The target is a peptidyl-prolyl cis-trans isomerase from Adhaeribacter, a type of enzyme that speeds rotation about the peptide bond preceding proline. Its site combines a largely aromatic pocket with neighbouring loops and a polar rim.

Target sequence: MLPLKNNLFKVLFSLFLLFGFASCQEEYVDPFDPVKQAADDDALIQEYIARDATIKDYTKTASGLYYIKRQAGTDPQIQSGNTVKAHYIGRFLNGQKFDSSYDKNSPMLVTVDKTGVIKGWTEGLKMMQKGEKATLYIPSALAYGRIGSSNIPPNTVLVFDLEILSVTQ

Starting binder, a 118-residue nanobody: QVQLVETGGGLVQAGGSLRLSCATSGFTVEYNDMGWYRQAPGKERELVASITIGGSTNYADSVKGRFTISRDNAKNTISLEMNSLKPDDTAVYYCNIIPEYIAHLNNWGQGTQVTVSS

Computed backbone of the complex, before any changes:
Amino acid sequence: MLPLKNNLFKVLFSLFLLFGFASCQEEYVDPFDPVKQAADDDALIQEYIARDATIKDYTKTASGLYYIKRQAGTDPQIQSGNTVKAHYIGRFLNGQKFDSSYDKNSPMLVTVDKTGVIKGWTEGLKMMQKGEKATLYIPSALAYGRIGSSNIPPNTVLVFDLEILSVTQ
Amino acid sequence: QVQLVETGGGLVQAGGSLRLSCATSGFTVEYNDMGWYRQAPGKERELVASITIGGSTNYADSVKGRFTISRDNAKNTISLEMNSLKPDDTAVYYCNIIPEYIAHLNNWGQGTQVTVSS
Repeated sequence: MLPLKNNLFKVLFSLFLLFGFASCQEEYVDPFDPVKQAADDDALIQEYIARDATIKDYTKTASGLYYIKRQAGTDPQIQSGNTVKAHYIGRFLNGQKFDSSYDKNSPMLVTVDKTGVIKGWTEGLKMMQKGEKATLYIPSALAYGRIGSSNIPPNTVLVFDLEILSVTQ
Repeated sequence: QVQLVETGGGLVQAGGSLRLSCATSGFTVEYNDMGWYRQAPGKERELVASITIGGSTNYADSVKGRFTISRDNAKNTISLEMNSLKPDDTAVYYCNIIPEYIAHLNNWGQGTQVTVSS
């Protein structure tokens, strides 16, 4: 009787440890998937562009940036190392403004590839010319990504209206 | 892609000195207003030193005359020389761009711990 009870106790203890290991060994896995996030951002941008009757044409780049020319500029196209003076309005997809250089009456100065700006700006500026107005739809990976910033939540698509005032070398 | 890596922290006695360094990539320090910030336990992060694109410097009152910010454009780094350290200087120190506009980057490194013993 005692040997059988002792063996049963050892078997139950071993099974408990195995179940305990299985239960305790599940580590937290960060659910972030950059490929899925990029696909979700792109689908959302396409949905919002499709709703906007003012958008007749656009360019989607390999990075996932969307560029809509609103008003043509003049040669040359902006290049790396150029200093750009620009006005902007930043909005969320729902149209809510989060910032504007017009409200400050102070254009932004950006030296392309030198000034620390979000990737979508660097790429978008290189597609533009002096005097141009354009709208950029920027997927979160080209903006503030999974971390966000200040008033910008994680994984947030941004919309910028840009006006190029001057370009200097 | 964008990185800010703070180094040079450690344990030092009151009255001692440390020199912090910030290695950056993904932008050029010469073309950005740059700052050193610190965050003590239970407090908000505060700017303690700044250097503008043009090289002008500014300091919080609590560190004036003791701290010096500098920039090395060739290495793409900024530094903070800290002299006459006090226990109240104990914090995690961070470097960053000082953003004027939302489109400016605002990424944080892990920081470097400075501990000043009495």

Numbering runs sequentially along each chain and follows no antibody scheme. All structures and outcomes here are computed, so any verdict on binding is a prediction from a modelled interface.

The target's pocket includes Y88, M108, W121, Y144 and F160, with D99, K104 and S106 at the rim. The nanobody's CDR3 reaches into this region, while its CDR1 lies along the target loop from K114 to G116. Every swap is in the binder, and each mutant is built from the running best and compared with it.

Q: What does L105I do in CDR3?

A: The modelled interface improves, and this mutant becomes the running best. Like leucine, isoleucine forms a backbone hydrogen bond with target G116 and rests against G116 and V117, though it no longer reaches I118. Binder N106 gains contact with target Y144, while binder Y101 loses its contacts with target K104 and S106. Branching near the backbone may suit an extended chain here, but the contacts alone do not explain the gain.

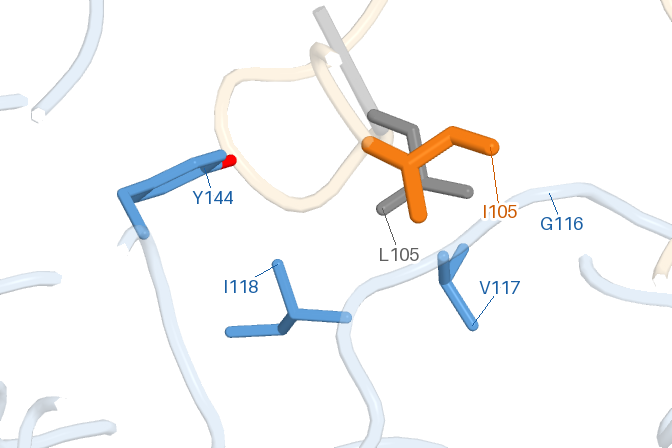
L105I beside target G116, V117, I118 and Y144, with the old side chain gray, the new one orange and target residues blue. In every panel, a dashed line is a polar contact in that particular model; the text goes by what most predictions agree on, which may be fewer bonds.

Q: How does F27H fare in CDR1?

A: It scores far below the running best, and the mutant cannot be placed reliably on the target. Phenylalanine only grazes target K114 and G116, so direct contact explains little. Its hydrophobic ring may support the shape of CDR1 in a way the more polar histidine cannot.

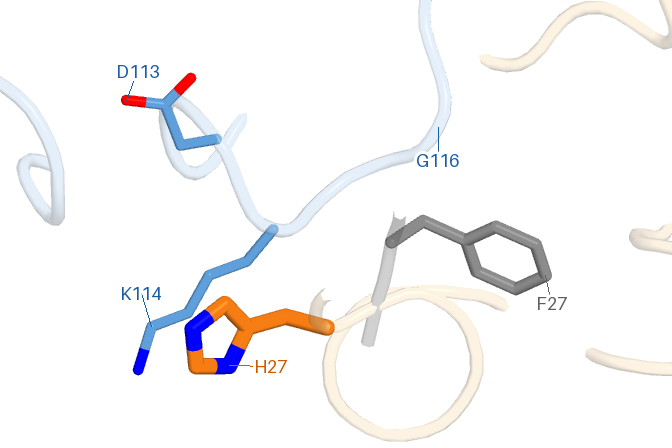
F27H laid onto the earlier design's pose, near target D113, K114 and G116.

Q: What happens with A103P, where CDR3 enters the pocket?

A: The mutant outperforms the running best in silico and replaces it. Alanine touches target M108 and W121 and makes a backbone hydrogen bond with I118. Proline keeps these and adds Y88 and F160. Binder Y101 recovers its contacts with target K104 and S106, although binder I102 leaves F160. A rigid, nonpolar ring plausibly fills the aromatic pocket better while steadying the loop.

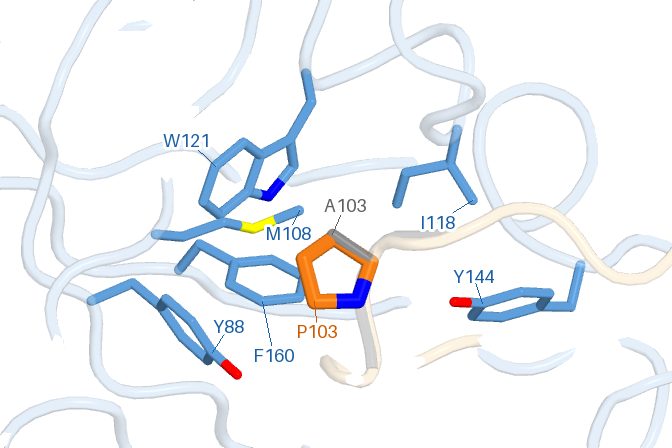
A103P among target Y88, M108, I118, W121, Y144 and F160.

Q: What comes of pairing F27W in CDR1 with Y101I in CDR3?

A: The modelled interface deteriorates sharply. Tryptophan makes firmer contact with target G116 than phenylalanine did. Isoleucine, however, merely brushes target Y144, whereas tyrosine lay against Y88, K104 and M108 and hydrogen-bonded to S106 and P107. Backbone bonds from binder E100 and I102 to the rim also vanish. Losing the tyrosine's network is a likely cause, but the swaps are not tested separately.

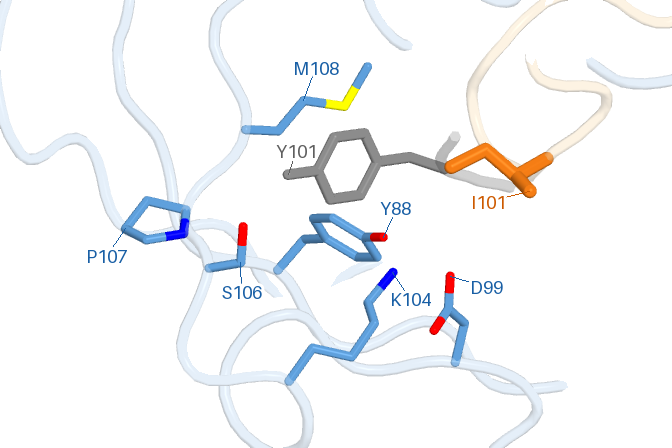
Y101I with target Y88, D99, K104, S106, P107 and M108.

Q: What does an acidic side chain do in the CDR3 swap I102E?

A: The mutant scores level with the running best, which stays. Isoleucine touches target F98, D99, Y144, N151 and I152. Glutamate retains F98 and D99 and adds a hydrogen bond to N151, while the backbone bonds to D99 and Y144 survive. This position apparently has little need for a hydrophobic side chain.

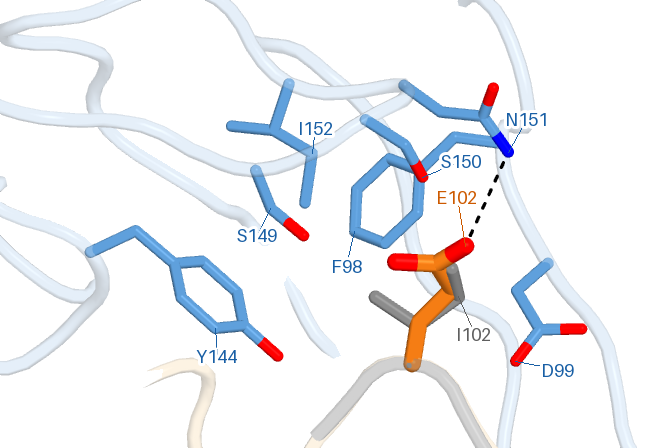
I102E near target F98, D99, Y144, N151 and I152.

Q: What follows from removing a CDR1 hydroxyl with Y31F?

A: The result is essentially unchanged in silico, and the swap is not kept. Both rings lie against target T111 and K114, suggesting that the hydroxyl contributes little.

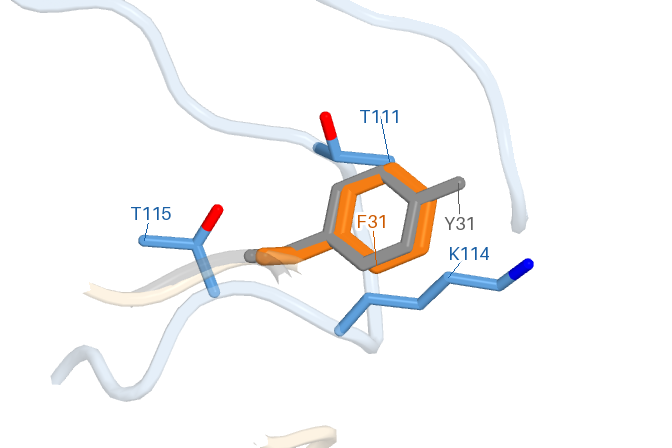
Y31F beside target T111, K114 and T115.

Q: How do Y31V and P103V behave together?

A: This mutant is far inferior by the score. V31 still reaches target K114 but loses T111. V103 keeps most of proline's pocket contacts and adds a backbone bond to target Y144, but loses Y88. Binder Y101 also gives up hydrogen bonds to the S106 side chain and P107 backbone of the target. Reduced coverage by CDR1, a less constrained CDR3, or both could be responsible.

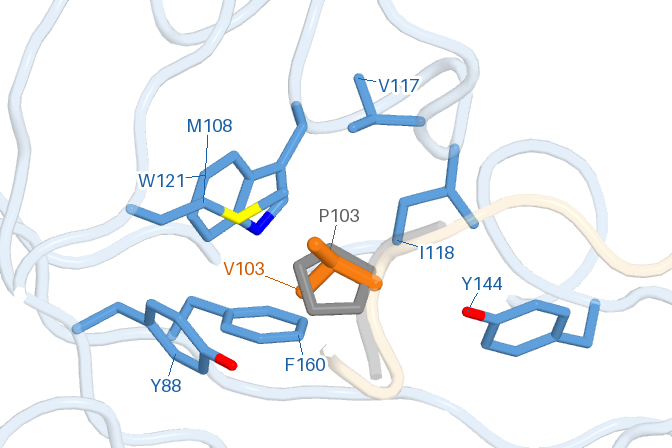
P103V with target Y88, M108, I118, W121, Y144 and F160.

Q: What is the effect of Y101R at the pocket's rim?

A: The modelled interface holds about steady, so tyrosine stays. Arginine preserves contact with target Y88 and M108 and hydrogen bonds to S106, but lets go of K104 and P107. Binder E100 and I102 lose backbone bonds to target K104 and D99, respectively. A long side chain with a flat, hydrogen-bonding tip seems able to cover much of tyrosine's role.

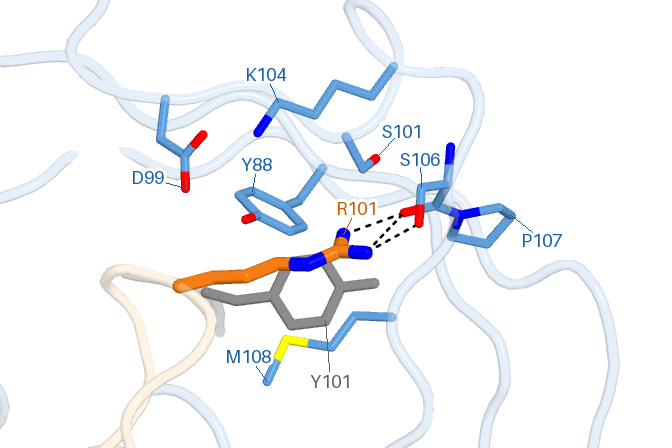
Y101R near target Y88, D99, K104, S106, P107 and M108.

Q: How does shortening a side chain with I102V turn out?

A: It scores about the same as the running best and is set aside. Valine retains target F98, Y144 and I152 and gains F160, while losing N151 and the contact and backbone bond with D99. As with glutamate, the contacts shift to little net effect.

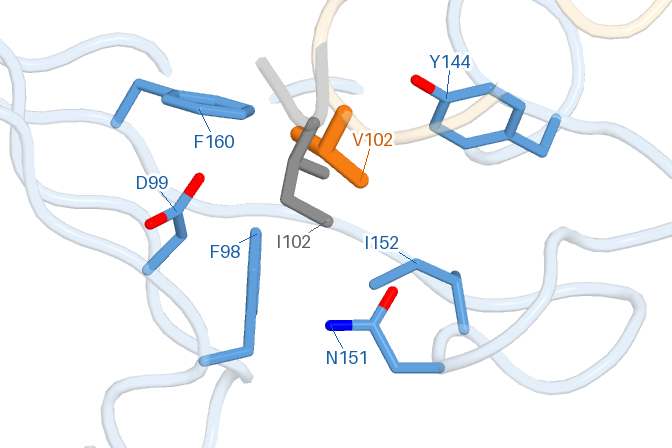
I102V among target F98, D99, Y144, N151, I152 and F160.

Q: What about Y31Q combined with Y101W?

A: The pair underperforms badly in silico. No dependable binding pose emerges, so there are no new contacts to interpret. Glutamine removes the ring that lay against target T111 and K114, while tryptophan puts a bulkier ring without a hydroxyl in place of the tyrosine bonded to target S106. Either change could be the cause.

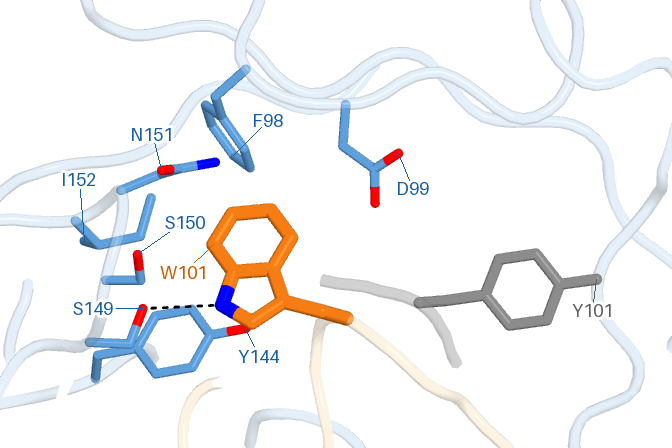
Y101W with target F98, D99, Y144, S149, N151 and I152.

Q: What does N106L do further along CDR3?

A: By the score it is a draw, and asparagine remains. Asparagine touches target Y144, whereas leucine finds no lasting partner. Binder I105 meanwhile picks up target I118. Position 106 appears to be peripheral, or else the neighbouring gain offsets the loss.

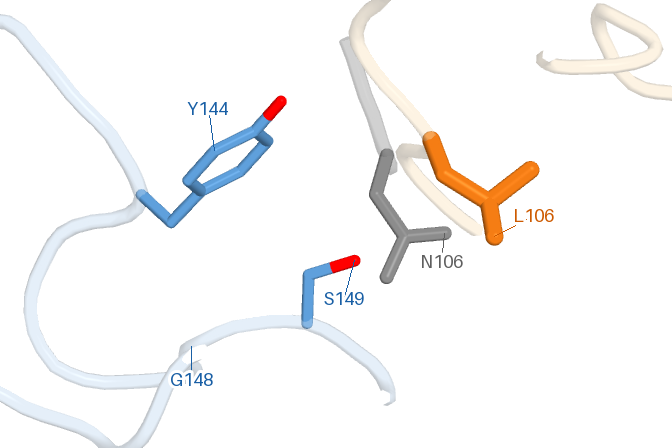
N106L near target Y144, G148 and S149.

Q: What results from the CDR3 swaps I97Y and I105Q together?

A: The mutant falls far below the running best in silico, and its placement on the target is uncertain. Both isoleucines sat against target G116, with I105 also touching V117. Tyrosine may crowd this close approach, and glutamine may be too polar for it, but their effects cannot be separated.

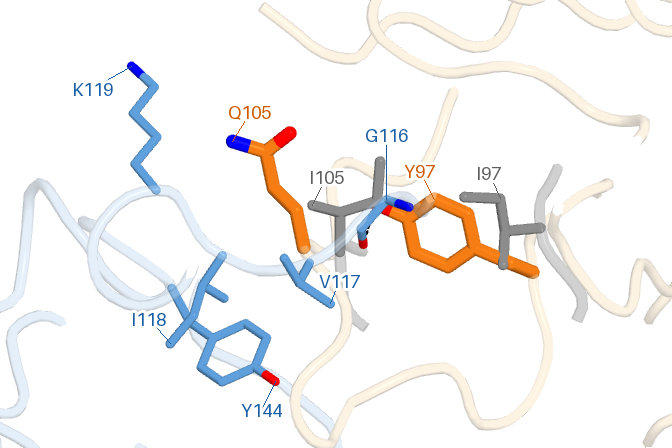
I105Q and I97Y near target G116, V117, I118, K119 and Y144.

Q: How does D33N in CDR1 work out alongside I102G?

A: This mutant is superior by the score and becomes the running best, carrying both swaps forward. Neither residue at 33 makes steady target contact. Glycine gives up isoleucine's side-chain contacts, and its backbone bonds to target Y88 and D99 instead of D99 and Y144.

Its neighbours adjust too. Binder Y101 settles against target S106, binder P103 trades Y88 for I118, and binder H104 gains a hydrogen bond to the G116 backbone, although binder E100 loses its bond to target K104. Glycine may let the loop seat more closely, but this mutant alone cannot assign the credit.

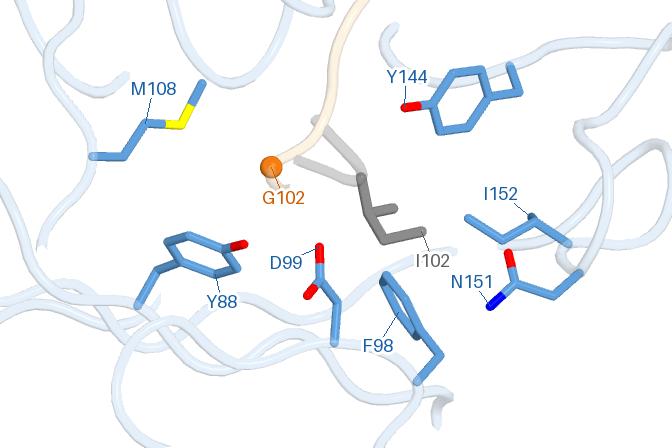
I102G with target Y88, F98, D99, M108, Y144 and I152.

Q: What happens when G102V puts a side chain back?

A: The modelled interface deteriorates, so glycine stays. Valine touches target F98, D99 and I152, and its backbone bond switches from Y88 to Y144. The contacts just gained by binder Y101, P103 and H104 disappear. Because N33 is still present, this comparison isolates a benefit of glycine over valine, probably through the fit of the surrounding loop.

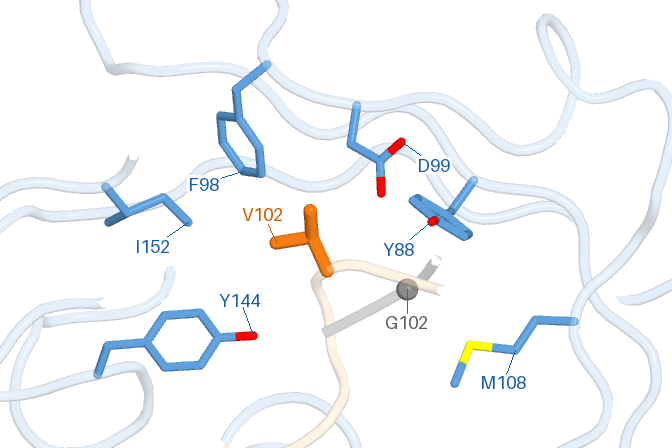
G102V near target Y88, F98, D99, M108, Y144 and I152.

Q: How does the pocket respond to P103S?

A: Serine underperforms proline in silico. It keeps target W121 and F160 and the backbone bond with I118, but loses nonpolar contact with M108 and I118. Binder H104 also loses its bond to target G116. New hydrogen bonds from binder G102 to target Y144 and binder N106 to target S149 do not make up the difference. A small polar residue seems a poorer match for this hydrophobic hollow.

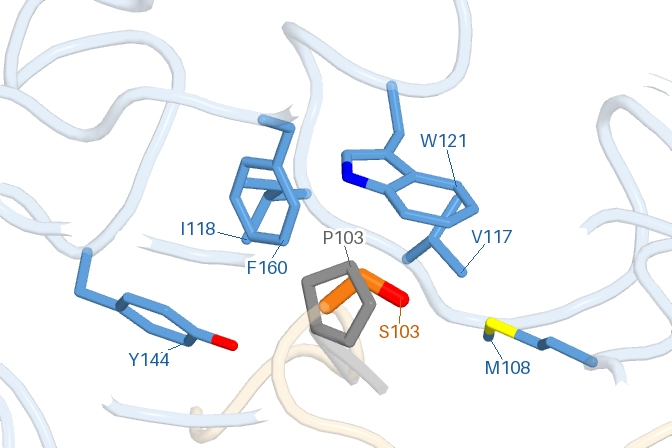
P103S among target M108, V117, I118, W121, Y144 and F160.

Q: What do Y101Q and P103L do as a pair?

A: The mutant scores below the running best. Glutamine keeps target Y88, M108 and a bond to the S106 backbone, but covers less of the rim than tyrosine. Leucine still occupies the pocket, touching target Y88, M108, W121 and F160. However, binder G102 loses its bond to target Y88, and binder H104 its bond to G116. Hydrophobic bulk may not replace proline's shape, though glutamine could equally account for the drop.

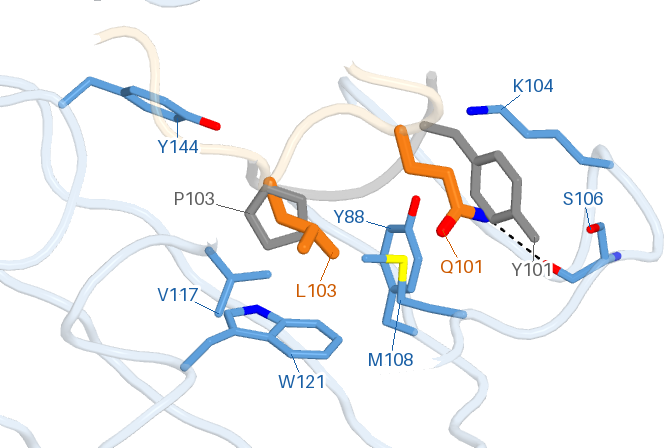
P103L and Y101Q with target Y88, K104, S106, M108, W121 and Y144.

Q: What is the result of N32L in CDR1?

A: It is markedly inferior by the score. Asparagine hydrogen-bonds to the backbone of target K114 and G116 and touches T115. Leucine is similar in size but retains only the T115 contact. Binder I97 and H104 lose their contacts with target G116 as well. The amide probably anchors this target loop where both CDRs can engage it.

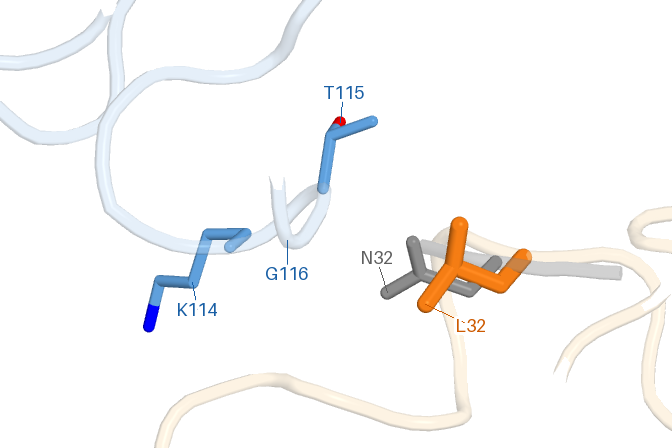
N32L beside target K114, T115 and G116.

The best design overall carries D33N, I102G, A103P and L105I. It scores far above the starting nanobody, and its interface is predicted with confidence.

Final sequence: QVQLVETGGGLVQAGGSLRLSCATSGFTVEYNNMGWYRQAPGKERELVASITIGGSTNYADSVKGRFTISRDNAKNTISLEMNSLKPDDTAVYYCNIIPEYGPHINNWGQGTQVTVSS

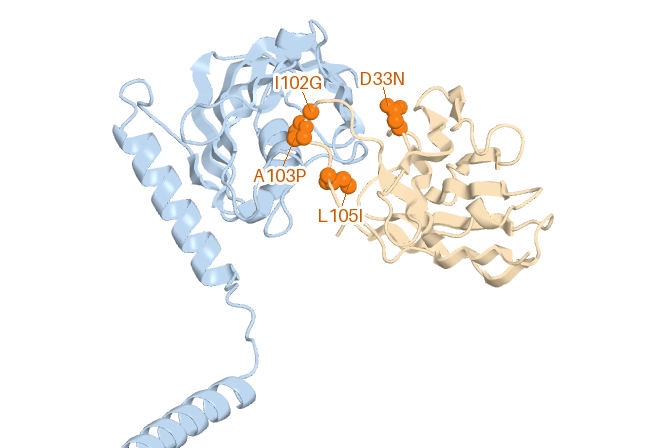
The whole final complex, with the target pale blue, the binder pale orange and side chains that differ from the start as orange spheres.

Against this target, the predictions favor a CDR3 that fits the pocket closely. Binder position 103 does best with proline against target M108, W121 and F160, preceded by glycine at 102, whose backbone bonds to target Y88 and D99. Position 101 suits a long side chain that covers the rim and hydrogen-bonds to target S106: tyrosine is retained, and arginine is comparable where tested.

Along the target's K114 to V117 loop, the predictions favor the amide of binder N32 and isoleucine at 105, with I97 and an aromatic ring at 31 retained. Binder position 106 tolerates leucine, and D33N has no demonstrated benefit of its own. The swaps to avoid on this computed evidence are N32L, F27H, P103S and G102V. The paired swaps that underperform also call for caution, although neither member of a pair can be blamed alone.